# Tuning a minibinder against a GIY-YIG nuclease family protein

The target is a GIY-YIG nuclease family protein from Heimdallarchaeum, possibly a single domain of it.

Target sequence: MLFLPIISFSQGLKGSYLLFIQLNKRITINLSKKHFSLEEACYIYVGSAFGAGGLKSRVSHHLLKEKTQRWHIDFLTTSPYSEIVGVVYFIDQKVECYLGKLFSSFSSLEPVFGFGNSDCKANCDSHLYKIVKSK

Starting minibinder: QEEEEEEEEEEEEEQERRILRTILNFLDFLYYYYEHRGKGSGRVSDALWDFLDEAYAAISAELQ

In silico complex, binder last:
Amino acid sequence: MLFLPIISFSQGLKGSYLLFIQLNKRITINLSKKHFSLEEACYIYVGSAFGAGGLKSRVSHHLLKEKTQRWHIDFLTTSPYSEIVGVVYFIDQKVECYLGKLFSSFSSLEPVFGFGNSDCKANCDSHLYKIVKSK
Amino acid sequence: QEEEEEEEEEEEEEQERRILRTILNFLDFLYYYYEHRGKGSGRVSDALWDFLDEAYAAISAELQ
Repeated sequence: MLFLPIISFSQGLKGSYLLFIQLNKRITINLSKKHFSLEEACYIYVGSAFGAGGLKSRVSHHLLKEKTQRWHIDFLTTSPYSEIVGVVYFIDQKVECYLGKLFSSFSSLEPVFGFGNSDCKANCDSHLYKIVKSK
Repeated sequence: QEEEEEEEEEEEEEQERRILRTILNFLDFLYYYYEHRGKGSGRVSDALWDFLDEAYAAISAELQ
């Protein structure tokens, strides 16, 4: 395990976060109009928690294996083949737009097109990136 | 009007630098951790190392 979240936040801290998720077997996620085939790899998910529950509530939700699946990411995180191996917090910062531009230039990242962007209207192509071997 | 635009650009740049520093601090921690514990049979994949190296180089250059 690289790094696990330590949830010691005061209630209500808001911001953005990255989840590093190790997937140890291929899975398929089929949601109404979208289909994702996720190969065995480590992934980076970009999320935000500016709602009432804040960062503590949102990241705690992602750590649960038994939960109501609400977002694309829930189908990945509840898989028995997945493990969250790291979390990075950005207190009171919106990072989606900036990280989307930065990560698109990385040869070691491959976006999972259309994943998790339903609520994002910074025109991000994806909120999930597969870590791949550079060439 | 020009002063207000400069202030907004400076605030955006400062926010971007804070984001980059947060990631860089995380990367520093990971390199330290794997130097001491994570390099053995725990195996960090080649792809993960490629990402860590690329991210560190790119972010360091951006912060210079």

Nothing here was measured in a lab: all structures and binding effects are computational predictions.

Step 1. The model said E16Q+L20A weakened the interface. In the binder's first helix, Glu16 and Leu20 had both rested against the target's Tyr98. Gln16 made no lasting contact, and Ala20 only grazed the ring. Less cover for this aromatic side chain may explain the loss, despite new contacts elsewhere. The starting sequence remained the working design.

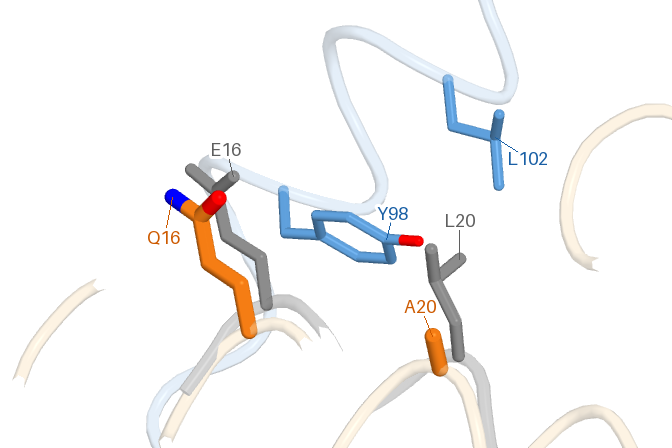
E16Q+L20A near the target's Tyr98 and Leu102, with old side chains in gray, new ones in orange and target residues in blue. Throughout, dashed lines are the polar contacts of just the one model drawn; a bond that most other predictions lack is treated as absent in the text.

Step 2. With F51L, the binder was predicted to hold the target about as strongly. Phe51, in the second helix, had sat among the target's Phe20, Ile44, Phe106, Leu109 and Ile131. Leucine gave up the first two, kept the rest and added Ser108. A smaller hydrophobic side chain apparently sufficed, but the mutation was not kept.

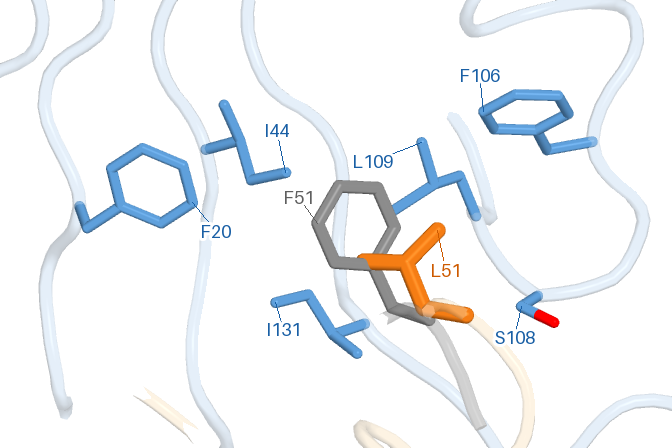
F51L among the target's Phe20, Ile44, Phe106, Ser108, Leu109 and Ile131.

Step 3. Bottom line on F51Y: poorer predicted binding. The binder settled into a different position, with Tyr51 hydrogen-bonded to the backbone of the target's Glu40 and lying against Ala41, Cys42, Ile131 and Lys133. Of its old partners, only Ile131 remained. The added hydroxyl probably suited the greasy site badly and found a polar partner elsewhere.

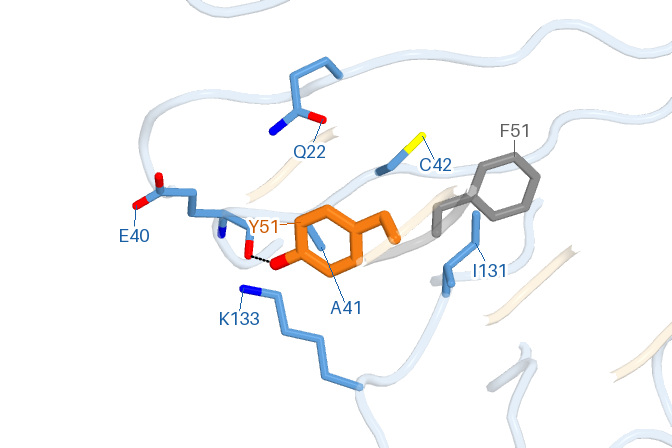
F51Y near the target's Glu40, Ala41, Cys42, Ile131 and Lys133, with the old binder laid onto the new pose.

Step 4. According to the model, Q15Y+A47Y weakened the interface. In the first helix, Tyr15 turned a faint touch on the target's Gln93 into a fuller contact and hydrogen-bonded to the Lys94 backbone. In the second, Tyr47 kept alanine's contacts with the target's Val132 and Lys133 but lost Ile131. The ring may have been too bulky there, though neither mutation was tested alone.

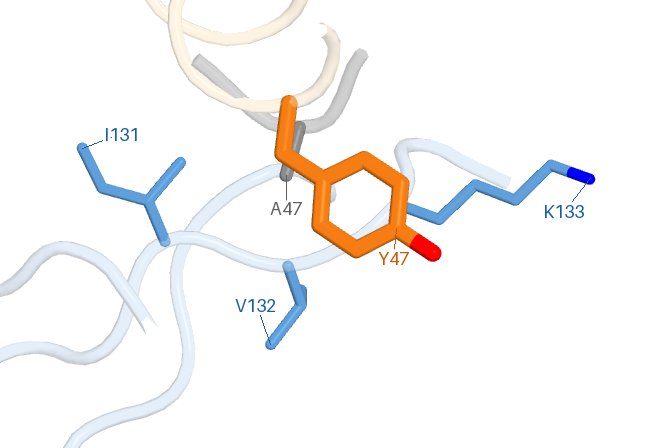
A47Y beside the target's Ile131, Val132 and Lys133.

Step 5. Given Y34F+E54D, the binder was expected to bind far less strongly. Phe34 brushed the target's Gln22 and Val85, where tyrosine had brushed Met1. In the second helix, Glu54 had leaned on the target's Phe106 and hydrogen-bonded to both the backbone and side chains of Ser107 and Ser108. Aspartate has the same charge but is one carbon shorter, and it made none of those bonds, suggesting that reach mattered.

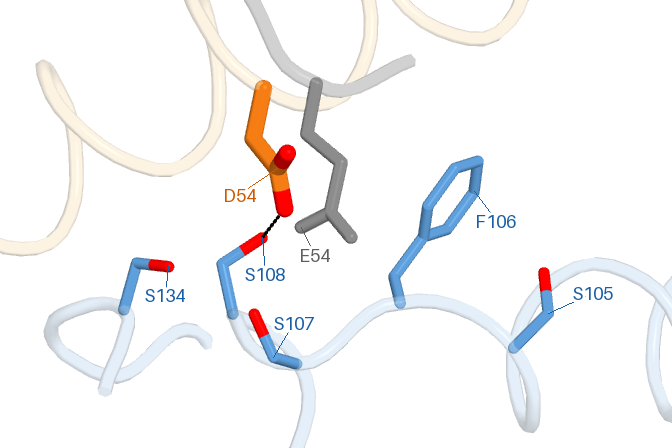
E54D beside the target's Phe106, Ser107, Ser108 and Ser134.

Step 6. The computed verdict on I23L: binding essentially unaffected. Both side chains lay against the target's Phe90 from the binder's first helix. They have the same size and similar hydrophobicity, so this spot seemed indifferent to where the chain branched. The working design kept isoleucine.

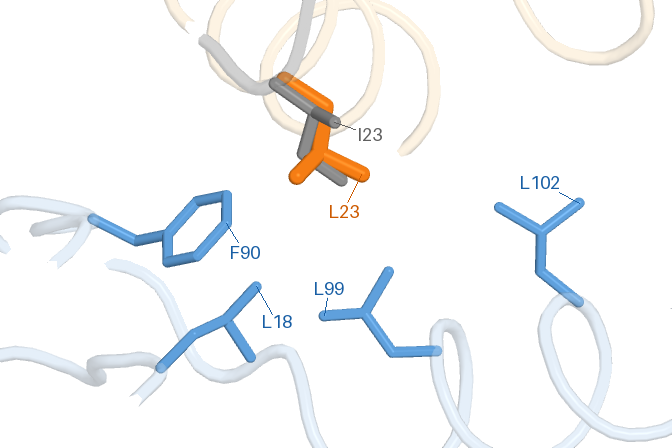
I23L near the target's Leu18, Phe90, Leu99 and Leu102.

Step 7. The model said A58M left the interface about as strong as before. Ala58, late in the second helix, had touched the target's Phe106, and methionine extended that contact to Ser105. There was evidently room for a longer, flexible side chain but little reward for it, and alanine stayed.

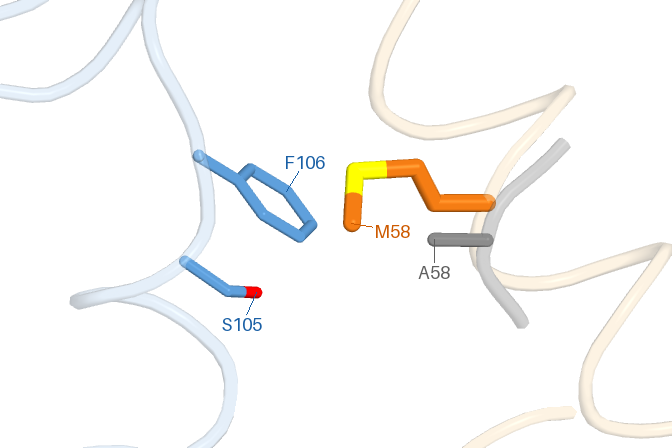
A58M beside the target's Ser105 and Phe106.

Step 8. With F26I+D46Y, predicted binding was far weaker, and the model could not place the binder reliably. Phe26 had reached from the first helix to the target's Phe3, Phe20 and Val88, while Asp46 in the second had hardly met Lys133. Removing a broad ring from that hydrophobic patch is a plausible cause, but the pairing leaves it unproven.

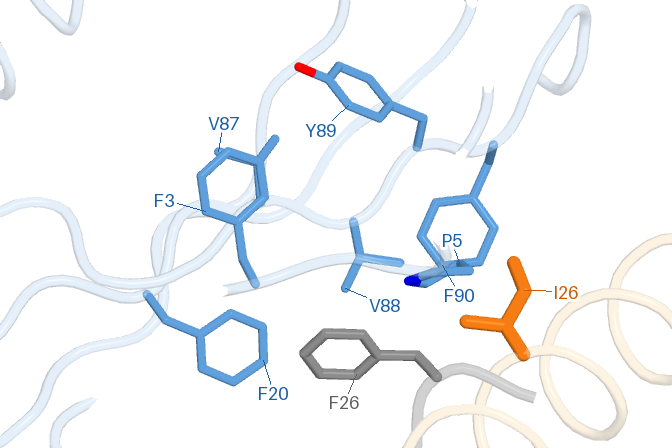
F26I near the target's Phe3, Phe20, Val88 and Phe90.

Step 9. Bottom line on I19A+L20V: much poorer predicted binding, with no trustworthy arrangement of the complex. The binder's Ile19 had bridged the target's Phe90, Val95 and Tyr98, with Leu20 also on Tyr98. Both replacements were smaller, and valine is less at home in a helix than leucine. Together they probably stripped too much nonpolar surface from this turn.

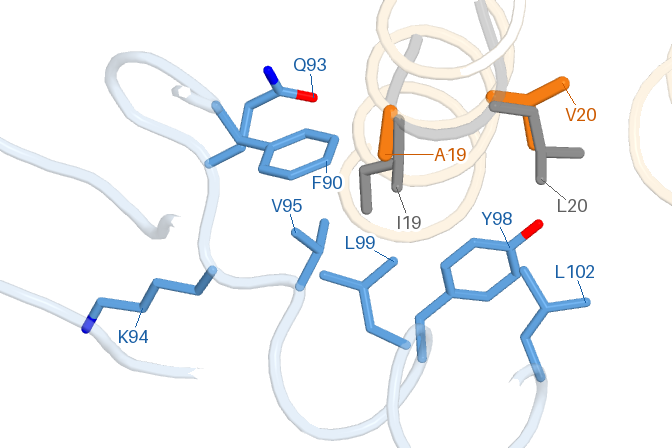
I19A+L20V near the target's Phe90, Val95 and Tyr98.

Step 10. In the model, L20P+E54H greatly weakened the interface and left the binder's placement uncertain. Proline, replacing a leucine that touched the target's Tyr98, tends to disrupt a helix. Histidine lacks the carboxylate with which Glu54 had engaged the target's Ser107 and Ser108. Either could have been enough.

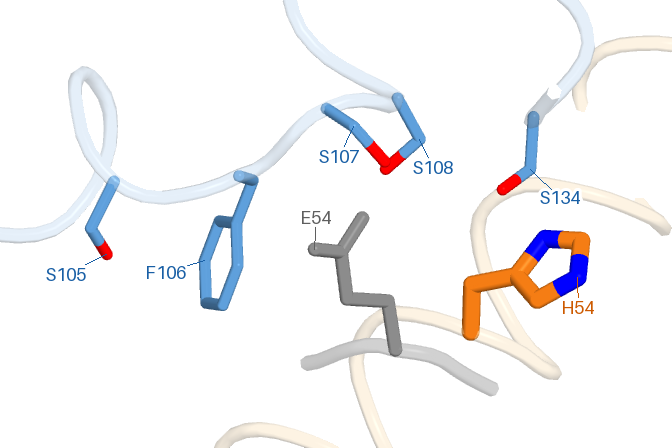
E54H near the target's Phe106, Ser107 and Ser108.

Step 11. Carrying A47I+L48W, the binder was predicted to bind much less strongly. Ile47 kept the target's Ile131 and Val132 but lost Lys133. Next door, Leu48 had only skimmed Ile131, whereas tryptophan pressed against it, Phe20 and Cys42. The binder's Phe51 meanwhile lost Phe20. The extra bulk may have crowded the second helix more than it helped.

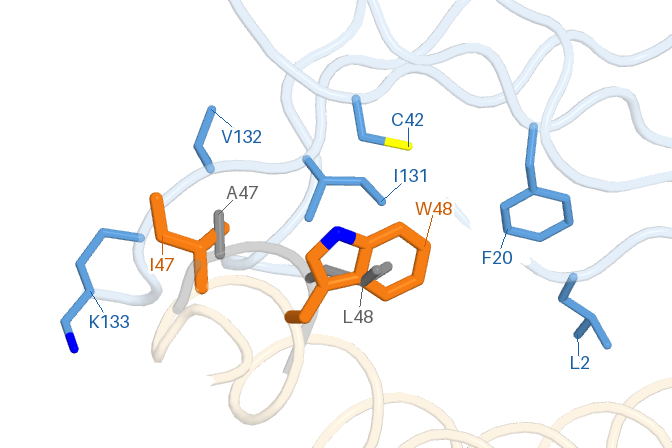
A47I+L48W near the target's Phe20, Cys42, Ile131, Val132 and Lys133.

Step 12. The computed result for Y34F: improved binding, and a new working design. Late in the first helix, Tyr34 had scarcely reached the target's Met1, but phenylalanine settled against Phe20 and Val85. The binder's Phe26, Leu30 and Tyr33 gained contacts too, although Phe51 lost Phe20. In this setting, dropping the hydroxyl seemed to help the helix seat itself. This also pointed to E54D as the harmful mutation in step 5.

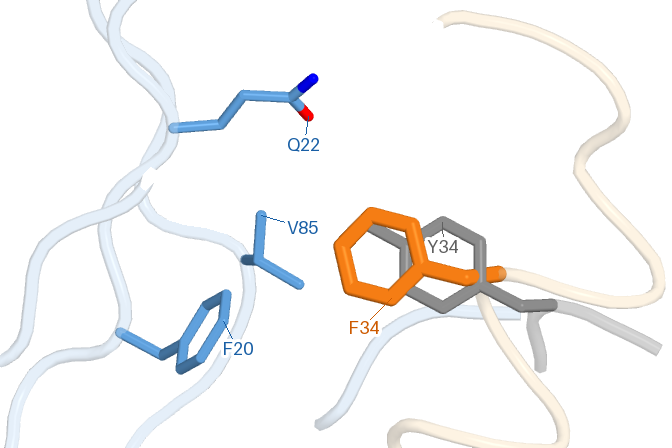
Y34F near the target's Phe20, Gln22 and Val85, with the old binder laid onto the new pose.

Step 13. The model said A47D sharply weakened the interface. Aspartate still touched the target's Val132 and Lys133 but lost Ile131, and the binder's Tyr33, Phe34 and Val44 also shed contacts. A charge beside hydrophobic side chains was probably costly, even with a lysine nearby. Every design that replaced Ala47 had fared worse, suggesting a need for something small and nonpolar.

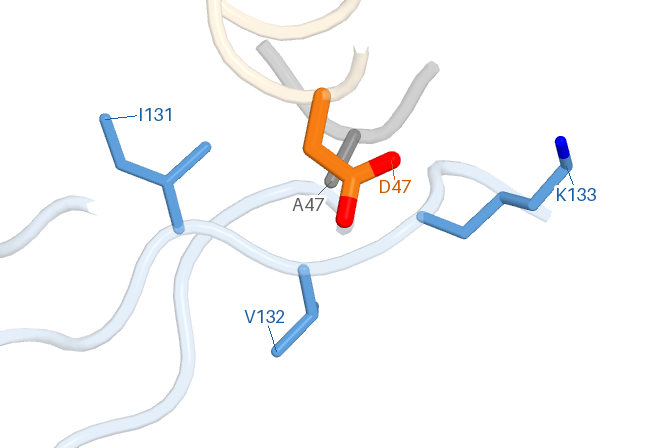
A47D beside the target's Ile131, Val132 and Lys133.

Step 14. With G40A+R43S added, the binder was expected to bind more strongly, and this became the working design. Ala40, in the loop between the helices, lightly touched the target's Gln22, where glycine had had no steady partner. Ser43 gave up arginine's salt bridge to the target's Glu40, and the binder's Arg37 lost its bridge to Glu83. In exchange, the binder's Phe34 and Lys39 backbone engaged Gln22, and Val44 met Ala41. A better-seated loop may have outweighed the lost charge pairs, though neither mutation can be credited alone.

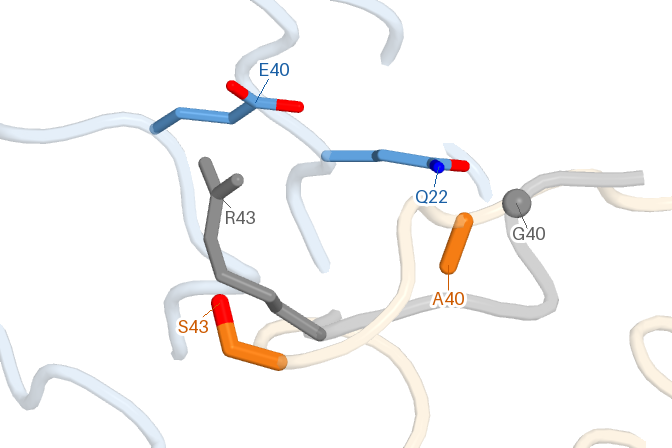
G40A+R43S near the target's Gln22 and Glu40.

Step 15. Bottom line on A55L: poorer predicted binding. Leucine touched the target's Phe106, as alanine had, but the whole binder moved. Its second helix gained the target's Phe20 and Cys42, while its first lost contacts with Gly86, Phe20 and Glu83. The larger side chain may have acted as a wedge.

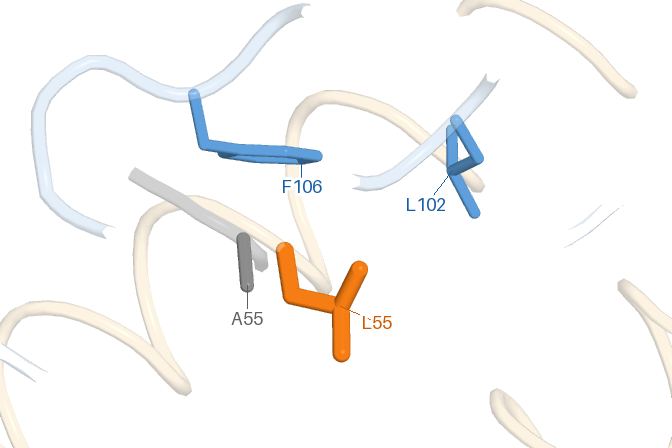
A55L beside the target's Leu102 and Phe106.

Step 16. By the model's account, F26Y+E54R severely weakened the interface, and no dependable complex emerged. Tyrosine added a hydroxyl where the binder's Phe26 had met the target's Phe3, Phe20, Gly86 and Val88. Arginine reversed the charge at position 54, putting hydrogen-bond donors where glutamate had offered acceptors to the target's Ser107 and Ser108. Both looked like poor chemical matches, and their effects could not be separated.

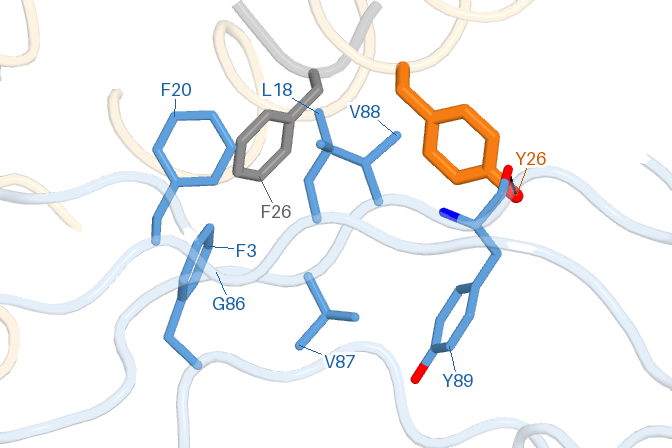
F26Y near the target's Phe3, Phe20, Gly86 and Val88.

Step 17. After T22S, the binder was predicted to bind far less strongly. Serine, one methyl group smaller, still touched the target's Phe90 from the first helix. Farther along, the binder's Phe34 lost the target's Phe20 and Gln22, and Lys39 lost its backbone bond to Gln22. The methyl may have helped position the helix, but the local contacts do not explain so large a drop.

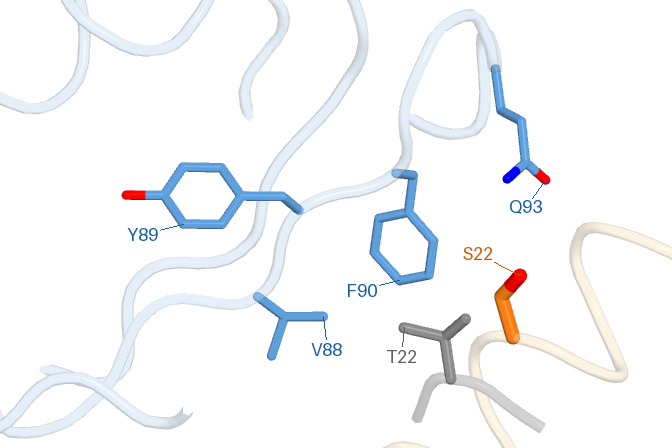
T22S near the target's Val88, Tyr89, Phe90 and Gln93.

Step 18. The computed verdict on E11P+F34Y: improved binding, so both entered the working design. Position 11, ahead of the first helix, had no steady target contact as either residue. The restored Tyr34 kept the target's Phe20, gave up Val85 and hydrogen-bonded to Gln22, while the binder's Gln15 and Ile19 engaged Gln93. Unlike in the starting design, the hydroxyl now had a partner, perhaps thanks to the mutations of step 14. Proline might also have shaped the start of the helix, so the credit is uncertain.

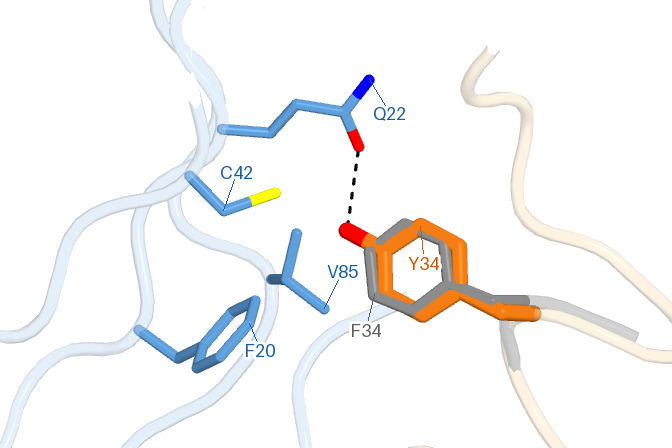
F34Y near the target's Phe20, Gln22, Cys42 and Val85.

Step 19. The model said D50N+F51L greatly weakened the interface. The binder's Asp50 had lain against the target's Ser134 and hydrogen-bonded to its backbone, whereas neutral asparagine made only glancing contacts. Leu51 lost the target's Ile44, kept Phe106, Leu109 and Ile131, and added Ser108. Since F51L had been tolerated in step 2, suspicion fell on the lost carboxylate, although that earlier test used a different background.

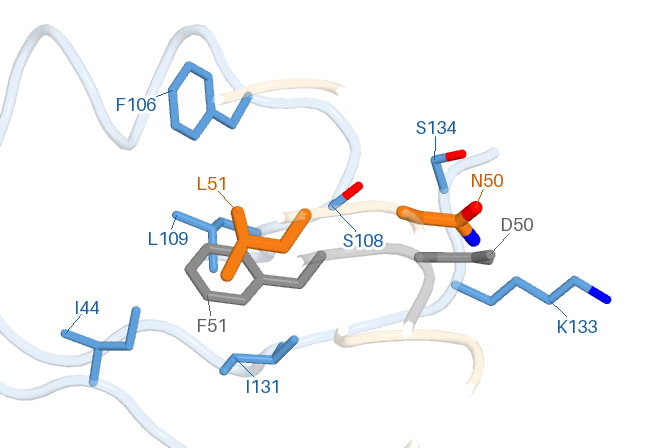
D50N+F51L near the target's Ile44, Phe106, Leu109, Ile131 and Ser134.

The best design was the one from step 18, with a confidently modelled interface and far better predicted binding than the start. It carried E11P+G40A+R43S, with position 34 back at tyrosine.

Final minibinder: QEEEEEEEEEPEEEQERRILRTILNFLDFLYYYYEHRGKASGSVSDALWDFLDEAYAAISAELQ

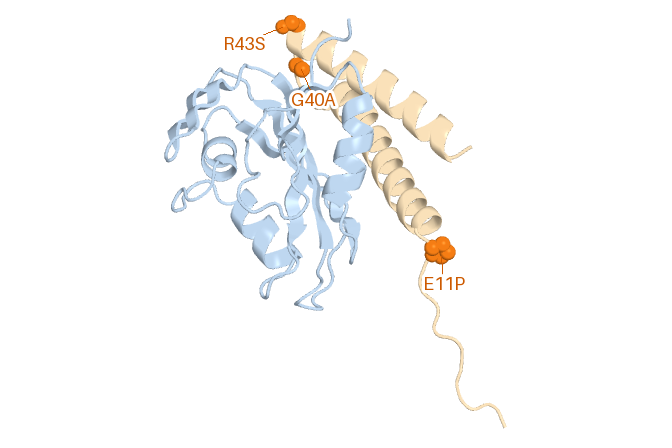
The whole final complex, with the target in pale blue, the binder in pale orange and the side chains that differ from the start as orange spheres.

For this target, the predictions favor two helices with well-fitted hydrophobic faces. On the binder's first helix, that means Ile19 and Leu20 against the target's Tyr98, Thr22 and either isoleucine or leucine at 23 against Phe90, and Phe26 over Phe3, Phe20 and Val88. Binder position 34 suits an aromatic ring on the target's Phe20, with tyrosine fitting when it can hydrogen-bond to Gln22. Ala40 with Ser43 was favored over the original pair, even at the cost of salt bridges.

On the binder's second helix, the predictions favor alanine at 47 and 55, and phenylalanine at 51 facing the target's Phe106, Leu109 and Ile131. Leucine at 51 and methionine at 58 were each tolerated alone. The polar anchors appear to be Glu54, long enough to reach the target's Ser107 and Ser108, and probably Asp50 at Ser134.

The predictions argue against trimming the first helix's contact residues, placing proline within it, adding bulk or charge at 47, enlarging 55, putting a hydroxyl on Phe51 or shortening Glu54. Warnings drawn only from paired mutations are the least certain.